Target, Cu-Zn superoxide dismutase from Haemophilus ducreyi: HGDHMHNHDTKMDTMSKDMMSMEKIVVPVQQLDPQNGNKDVGTVEITESAYGLVFTPKLHDLAHGLHGFHIHEKPSCEPKEKDGKLVAGLGAGGHWDPKQTQKHGYPWSDDAHMGDLPALFVMHDGSATTPVLAPRLKKLAEVKGHSLMIHAGGDNHSDHPAPLGGGGPRMACGVIK

Starting design, an 81-residue minibinder: MDVEVPDDATMVYLSAFIDLPGGVSVMYSREFDLDAIRASEDETLADVVADFQADAYERAAEVKELLGGPPLTVRFEAAHN

Here is the predicted structure of the unmutated complex.
Amino acid sequence: HGDHMHNHDTKMDTMSKDMMSMEKIVVPVQQLDPQNGNKDVGTVEITESAYGLVFTPKLHDLAHGLHGFHIHEKPSCEPKEKDGKLVAGLGAGGHWDPKQTQKHGYPWSDDAHMGDLPALFVMHDGSATTPVLAPRLKKLAEVKGHSLMIHAGGDNHSDHPAPLGGGGPRMACGVIK
Amino acid sequence: MDVEVPDDATMVYLSAFIDLPGGVSVMYSREFDLDAIRASEDETLADVVADFQADAYERAAEVKELLGGPPLTVRFEAAHN
Repeated sequence: HGDHMHNHDTKMDTMSKDMMSMEKIVVPVQQLDPQNGNKDVGTVEITESAYGLVFTPKLHDLAHGLHGFHIHEKPSCEPKEKDGKLVAGLGAGGHWDPKQTQKHGYPWSDDAHMGDLPALFVMHDGSATTPVLAPRLKKLAEVKGHSLMIHAGGDNHSDHPAPLGGGGPRMACGVIK
Repeated sequence: MDVEVPDDATMVYLSAFIDLPGGVSVMYSREFDLDAIRASEDETLADVVADFQADAYERAAEVKELLGGPPLTVRFEAAHN
């Protein structure tokens, strides 16, 4: 009857090691097009590291260049009407700002939106694969129930000269479940 | 760093990688309008790159303050459209 007792340490060690090494959130991302329908453009994987959450894009078919990349308050990528027009991704709300800083800034700043992440760079072939680190976020649970947004413009990590880093229109989005 | 861009490029992208122990980096990137730089009487691309590098070292100091530990190293990359 002791054979199960002798084996369970090995299985528990294997399961514990696999679970620790494999914990991640996979966020499916769609390019937003309220007029013609959204298009799948890949995923962003979120994992824990000693220095914060790492966001690893596996994206394709995006426009070349630097794109603002943020966590938005609501777990929705749906469009909303504003001033008689259907605006892509507006259902996500604003940049996630649980400390009510009301400022756009650096991913490591105490006085900027918690959702402000390093920008993504999309290569000439339309792909984005370079990981970015959010040093103020430590645990996967902190980001569940929000959305990831990729903006058409870049990000200078300031509200000047353009608000919210200059990202402008919401280009691609995924819900963090 | 020396940054060369084609005459017909309209954007330059500058990135700094703030290296942490264990091979993890905090990336800090900016984009700059090359037509605006070329039209400037007072600022060259070299000036923009130098200002970006100086700004990146200030940002690295902020990251070090947040995370603690020894001085961080910064690596630079450039790209264009």

The site consisted largely of target loops. The binder's second strand and second helix met target Tyr106, Trp108, Leu133 and Pro135, while its first and third strands reached target Phe121. Target Tyr51 and the Gly154–His157 loop provided further contacts. Every structure and binding outcome described here was computed, and none was measured. Each mutant was built on and compared with the reference, the best design up to that point.

## Mutant 1

The pair p.Glu31Gln/p.Glu65Ala was predicted to impair binding. Binder Gln31 kept the hydrogen bond to the target Gly154 backbone and added a backbone bond to Asn156, while position 65 had no steady contact in either form. Elsewhere, binder Leu66 lost target Pro135 and binder His80 lost its bond to target His124, which may have outweighed the gains.

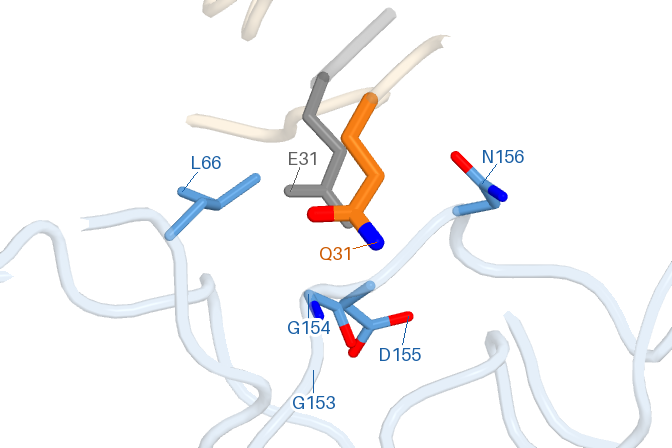
The p.Glu31Gln replacement near target Leu66 and Gly153–Asn156, with the old side chain gray, the new one orange and target residues blue. Only one of the repeated predictions is pictured each time, with dashes for its possible hydrogen bonds; the text goes by what most predictions agree on, which may be fewer bonds.

## Mutant 2

For p.Arg30Asn/p.Leu67Val/p.Asn81Val, the predicted effect was strongly negative. Binder Arg30 had rested against target Asn156, which the shorter asparagine only grazed, and Val67 lost the leucine's faint contacts. Val81 settled against target His64 and His124, but neighbouring binder residues 79 and 80 lost their contacts. No single replacement could be blamed.

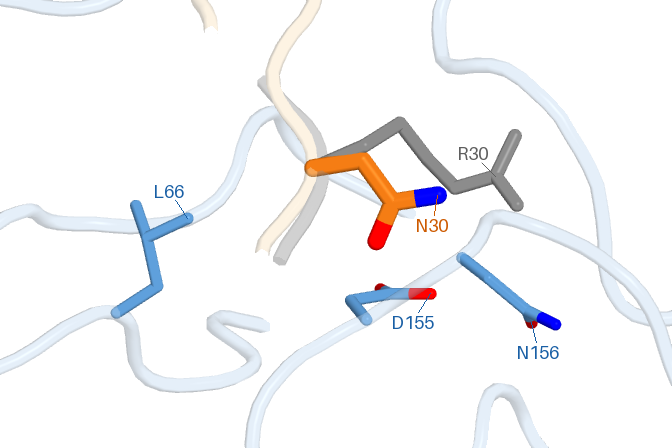
The p.Arg30Asn replacement beside target Leu66, Asp155 and Asn156.

## Mutant 3

The combination p.Pro21Asp/p.Ala79Glu/p.His80Gln was disfavored by the calculation. Binder Asp21 and Glu79 added hydrogen bonds to target Tyr51 and His124, respectively, and Gln80 kept its backbone bond. The new bonds may not have repaid the cost of stripping water from carboxylates placed against the target's Tyr51 and Phe121 rings.

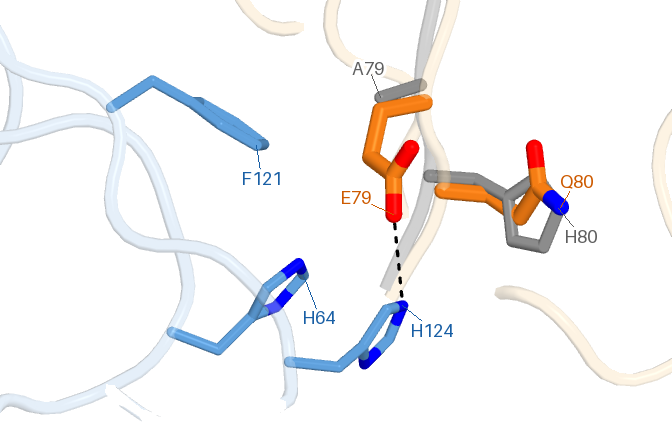
The p.Ala79Glu/p.His80Gln replacements with target His64, Phe121 and His124.

## Mutant 4

On its own, p.Glu31Gln was predicted to impair binding. Glutamine again bonded to target Gly154 and Asn156, but binder Tyr13 lost target Gly65 and Phe121, and binder Arg30 lost Asn156. The glutamate's charge may have helped seat the binder, although its own contacts did not explain the preference.

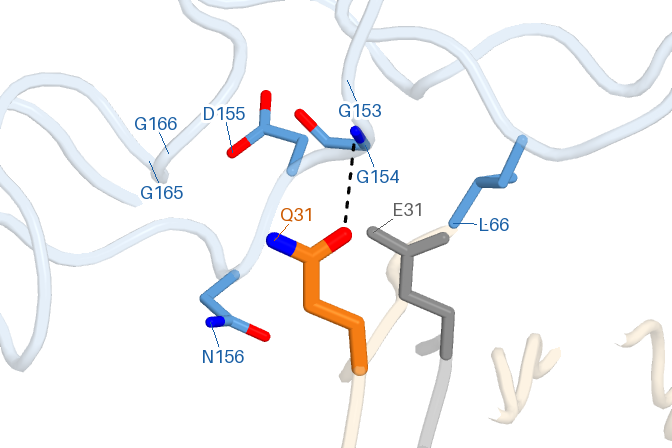
The p.Glu31Gln replacement among target Leu66, Gly153–Asn156, Gly165 and Gly166.

## Mutant 5

The set p.Met27Lys/p.Asp51Asn/p.Ala54Glu was predicted to improve binding. Like the methionine, binder Lys27 only brushed the target around Pro118, Ala119 and Val132, and helix positions 51 and 54 had no steady contact before or after. Binder Leu67 gained target Pro135, but the contacts offered little explanation. All three replacements were carried into the new reference.

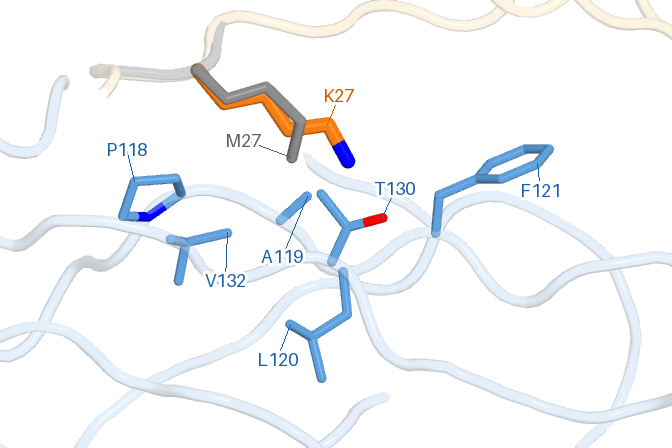
The p.Met27Lys replacement with target Pro118–Phe121, Thr130 and Val132.

## Mutant 6

With p.Tyr13Trp/p.Val26Trp/p.Asn81Ser, the predicted effect was severely negative, and the binder could not be placed reliably. Binder Tyr13 had fitted against target His64, Gly65, Leu66 and Phe121, and binder Val26 against Trp108 and Leu133. Tryptophan may have been too bulky at either position. The replaced Asn81 had made only marginal contact.

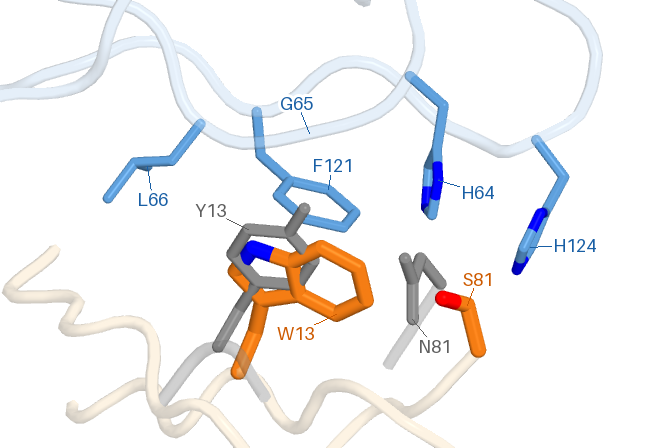
The p.Tyr13Trp/p.Asn81Ser replacements with target His64–Leu66, Phe121 and His124.

## Mutant 7

The replacement p.Asp42Glu left predicted binding essentially unchanged. Neither acid in this binder loop engaged the target steadily, and the loss of binder Leu67's contact with target Pro135 apparently mattered little. The reference was retained.

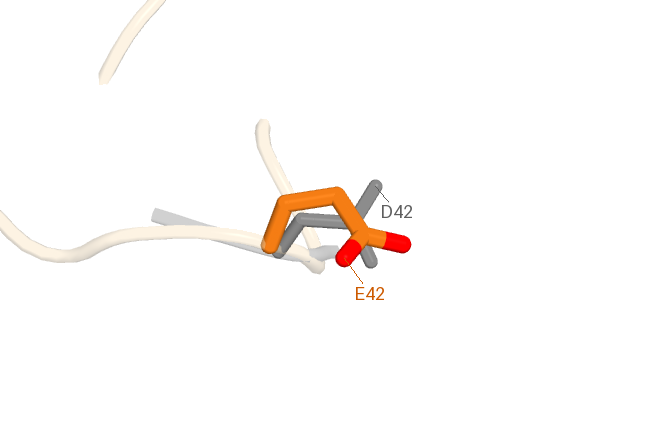
The p.Asp42Glu replacement, with no target residue near enough to draw.

## Mutant 8

The pair p.Arg59Val/p.Ala79Tyr was slightly favored by the calculation and became part of the reference. Binder Val59 kept target Trp108 but gave up Tyr106. Binder Tyr79 covered target Phe121 and Met123, where alanine had reached only Phe121, and binder Ser25 gained a backbone-to-backbone hydrogen bond with target Leu133. The ring plausibly buried more nonpolar surface, but this mutant did not separate the two replacements.

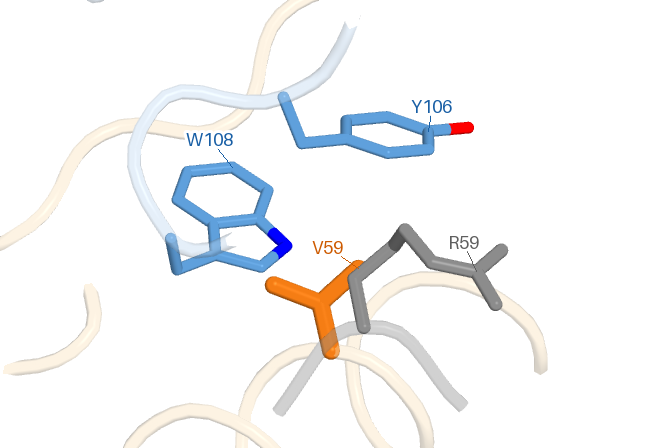
The p.Arg59Val replacement beside target Tyr106 and Trp108.

## Mutant 9

Together, p.Tyr13Leu/p.Phe17His/p.Tyr79Phe were predicted to impair binding greatly, leaving no dependable binding geometry. In the reference, binder Tyr13 had covered target His64–Leu66 and Phe121, Phe17 had met target Thr130, and Tyr79 had met target Phe121 and Met123. Losing the broad ring at position 13 was one possible cause, though it was not isolated.

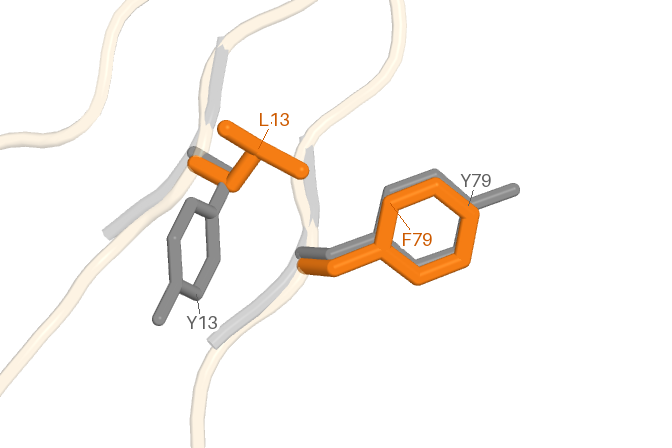
The p.Tyr13Leu/p.Tyr79Phe replacements, with the old binder overlaid on the new pose and no target residue within drawing range.

## Mutant 10

The set p.Tyr28Thr/p.Val59Tyr/p.Tyr79Gln was heavily disfavored, and the binder shifted on the target. Binder Thr28 lost the tyrosine's contacts with target Tyr106 and Trp108, while Gln79 merely skimmed target Phe121. Binder Tyr59 lay against target Trp108 and Pro135 and bonded to the Leu133 backbone, apparently too little to compensate for the two rings removed.

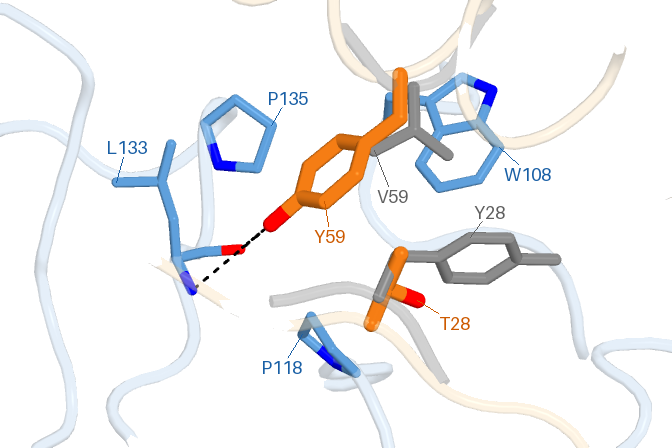
The p.Tyr28Thr/p.Val59Tyr replacements with target Trp108, Pro118, Leu133 and Pro135, the old binder overlaid on the new pose.

## Mutant 11

For p.Lys27Met/p.Tyr28Ile/p.Leu66His, the predicted effect was large and negative. In the reference, binder Lys27 had bonded to the target Ala119 backbone and leaned on Val132, whereas methionine made only glancing contacts. Binder Ile28 lost target Tyr106, and binder His66 lost target Pro135. Both still touched target Trp108, but the nonpolar cover around it was probably poorer.

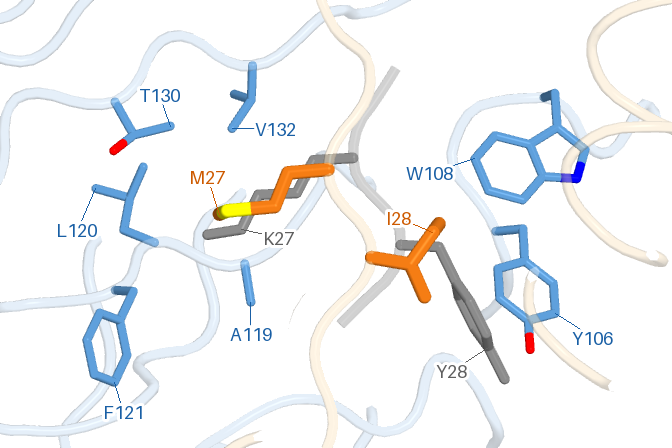
The p.Lys27Met/p.Tyr28Ile replacements with target Tyr106, Trp108, Ala119–Phe121, Thr130 and Val132.

## Mutant 12

The single replacement p.Val26Asp was predicted to impair binding severely, and no trustworthy placement emerged. Binder Val26 had nestled against target Trp108 and Leu133. Aspartate is similar in size, so the likely problem was burying a charge against these hydrophobic side chains, perhaps compounded by its poor fit to strand structure.

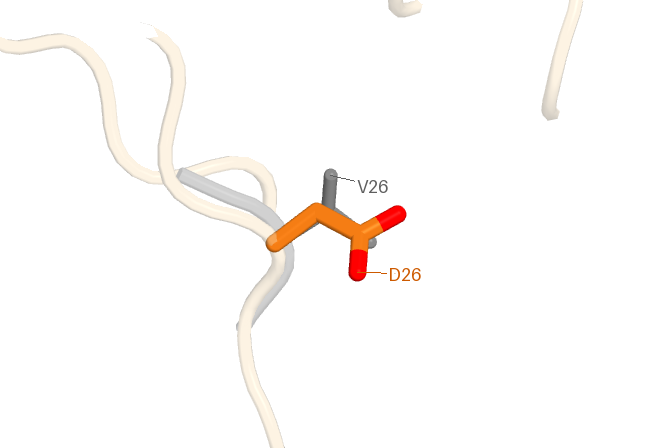
The p.Val26Asp replacement, with the old binder superposed on the new pose and no target residue close enough to show.

## Mutant 13

Taken alone, p.Asn81Ser was slightly disfavored by the calculation. Both versions of the binder's last residue lightly touched target His64 and His124, although binder Tyr13 lost His64. So small a penalty suggested that one or both tryptophans had caused most of the loss in mutant 6.

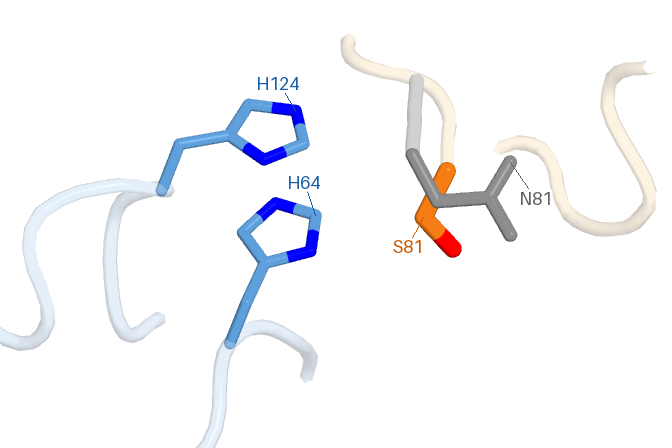
The p.Asn81Ser replacement near target His64 and His124.

## Mutant 14

The combination p.Leu20Tyr/p.Pro21Phe/p.Lys27Leu had a negative predicted effect. Binder Tyr20 kept target Tyr51 and added Ser49, but Phe21 lost the proline's contact with Tyr51, and Leu27 lost the lysine's hold on target Ala119 and Val132. The binder moved and its Ser25 bond to target Leu133 disappeared, perhaps because the larger rings did not fit the earlier arrangement.

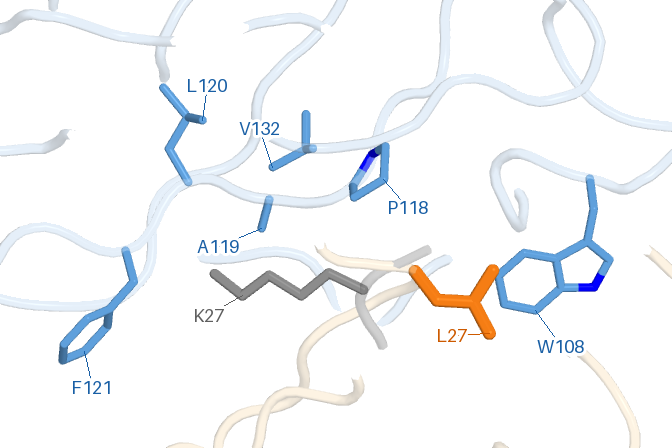
The p.Lys27Leu replacement with target Trp108, Pro118–Phe121 and Val132.

## Mutant 15

The replacement p.Leu66Val was predicted to impair binding. Binder Leu66 had spanned target Trp108 and Pro135, whereas valine scarcely reached Trp108. The bond between binder Ser25 and target Leu133 was also lost. This helix position seemed to need leucine's reach as well as its hydrophobicity.

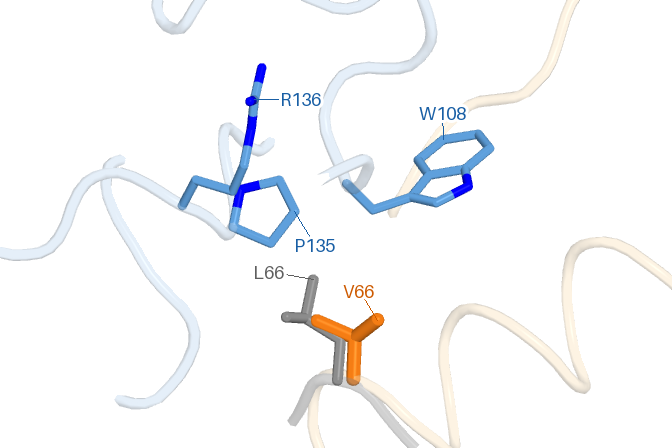
The p.Leu66Val replacement beside target Trp108, Pro135 and Arg136.

## Mutant 16

With p.Lys27Met/p.Ala39Asn, the predicted effect was about neutral, and the reference stood. Binder Met27 traded the lysine's hydrogen bond to target Ala119 for packing there and kept Val132, while position 39 had no steady contact. Lysine thus appeared dispensable, which pointed to positions 28 and 66 as the likelier causes in mutant 11.

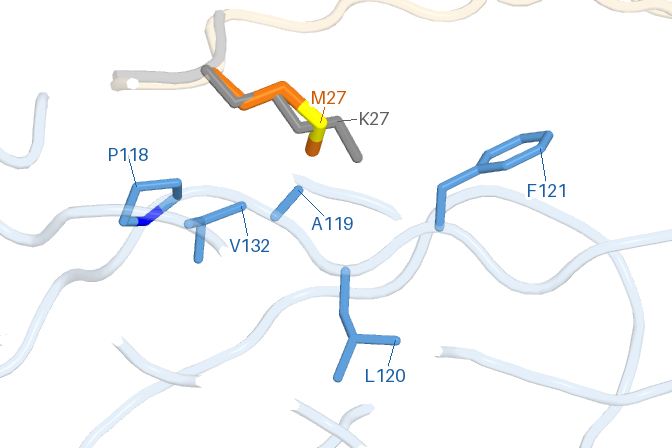
The p.Lys27Met replacement with target Pro118–Phe121 and Val132.

## Mutant 17

The reversion p.Val59Arg was predicted to improve binding slightly and gave the new reference. Arginine again lay against both target Tyr106 and Trp108, as suits a long cationic side chain beside aromatic rings, and binder Tyr28 regained target His157. This design differed from mutant 5 only by Tyr79, which supported crediting that tyrosine for the gain in mutant 8.

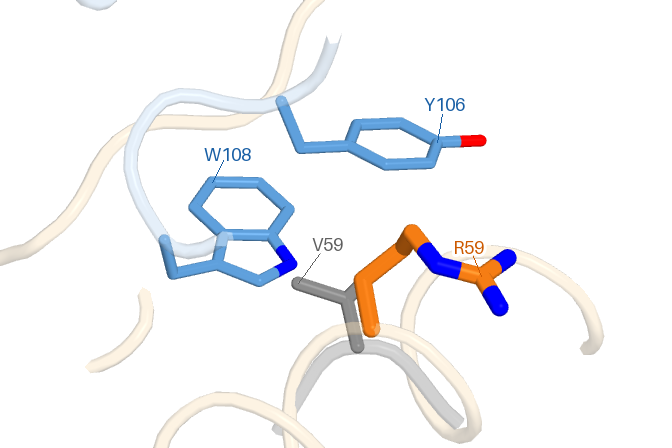
The p.Val59Arg replacement beside target Tyr106 and Trp108.

## Mutant 18

The pair p.Asn51Arg/p.Tyr79Ala was disfavored by the calculation. Binder position 51 still had no steady contact, while Ala79 kept target Phe121 but lost Met123. The contacts that binder Phe17, Val24 and Ser25 had gained in mutant 8 also vanished. Removal of the tyrosine was the likelier cause, although an effect of Arg51 was not excluded.

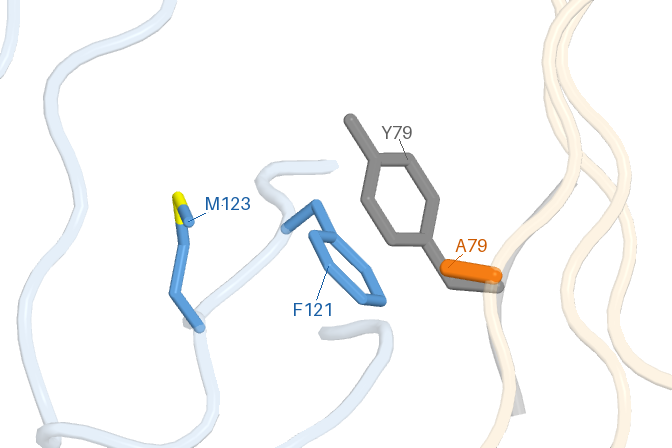
The p.Tyr79Ala replacement with target Phe121 and Met123.

## The final design

Mutant 17 was the best overall and was predicted to bind far better than the start, with a confidently modelled interface. It carried p.Met27Lys/p.Asp51Asn/p.Ala54Glu/p.Ala79Tyr.

Final sequence: MDVEVPDDATMVYLSAFIDLPGGVSVKYSREFDLDAIRASEDETLADVVANFQEDAYERAAEVKELLGGPPLTVRFEAYHN

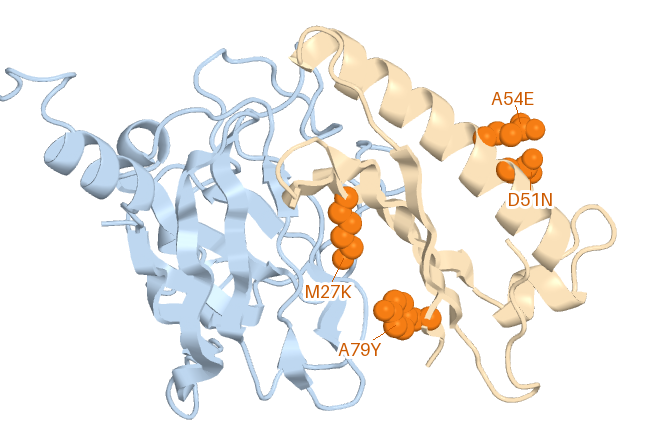
The whole final complex, with the target pale blue, the binder pale orange and side chains that differ from the start as orange spheres.

The predictions favored a binder that enclosed target Trp108 and its neighbours with a compact hydrophobic residue at position 26, an aromatic ring at 28, leucine's reach at 66 and, by a slight margin, arginine over valine at 59. Around target Phe121 they favored tyrosines at binder positions 79 and 13, although the evidence for 13, like that for 28, came only from combined replacements. Glutamate was preferred to glutamine at 31, and either lysine or methionine served at 27. The best designs also joined the backbone of binder Ser25 to that of target Leu133.

The calculations argued against a buried acid at 26 and a shorter side chain at 66. Less directly, they disfavored tryptophans at 13 and 26 together, removal of the interface tyrosines, and acids against target Tyr51 and Phe121. Extra hydrogen bonds were generally no substitute for keeping the target's aromatic and nonpolar surface closely covered.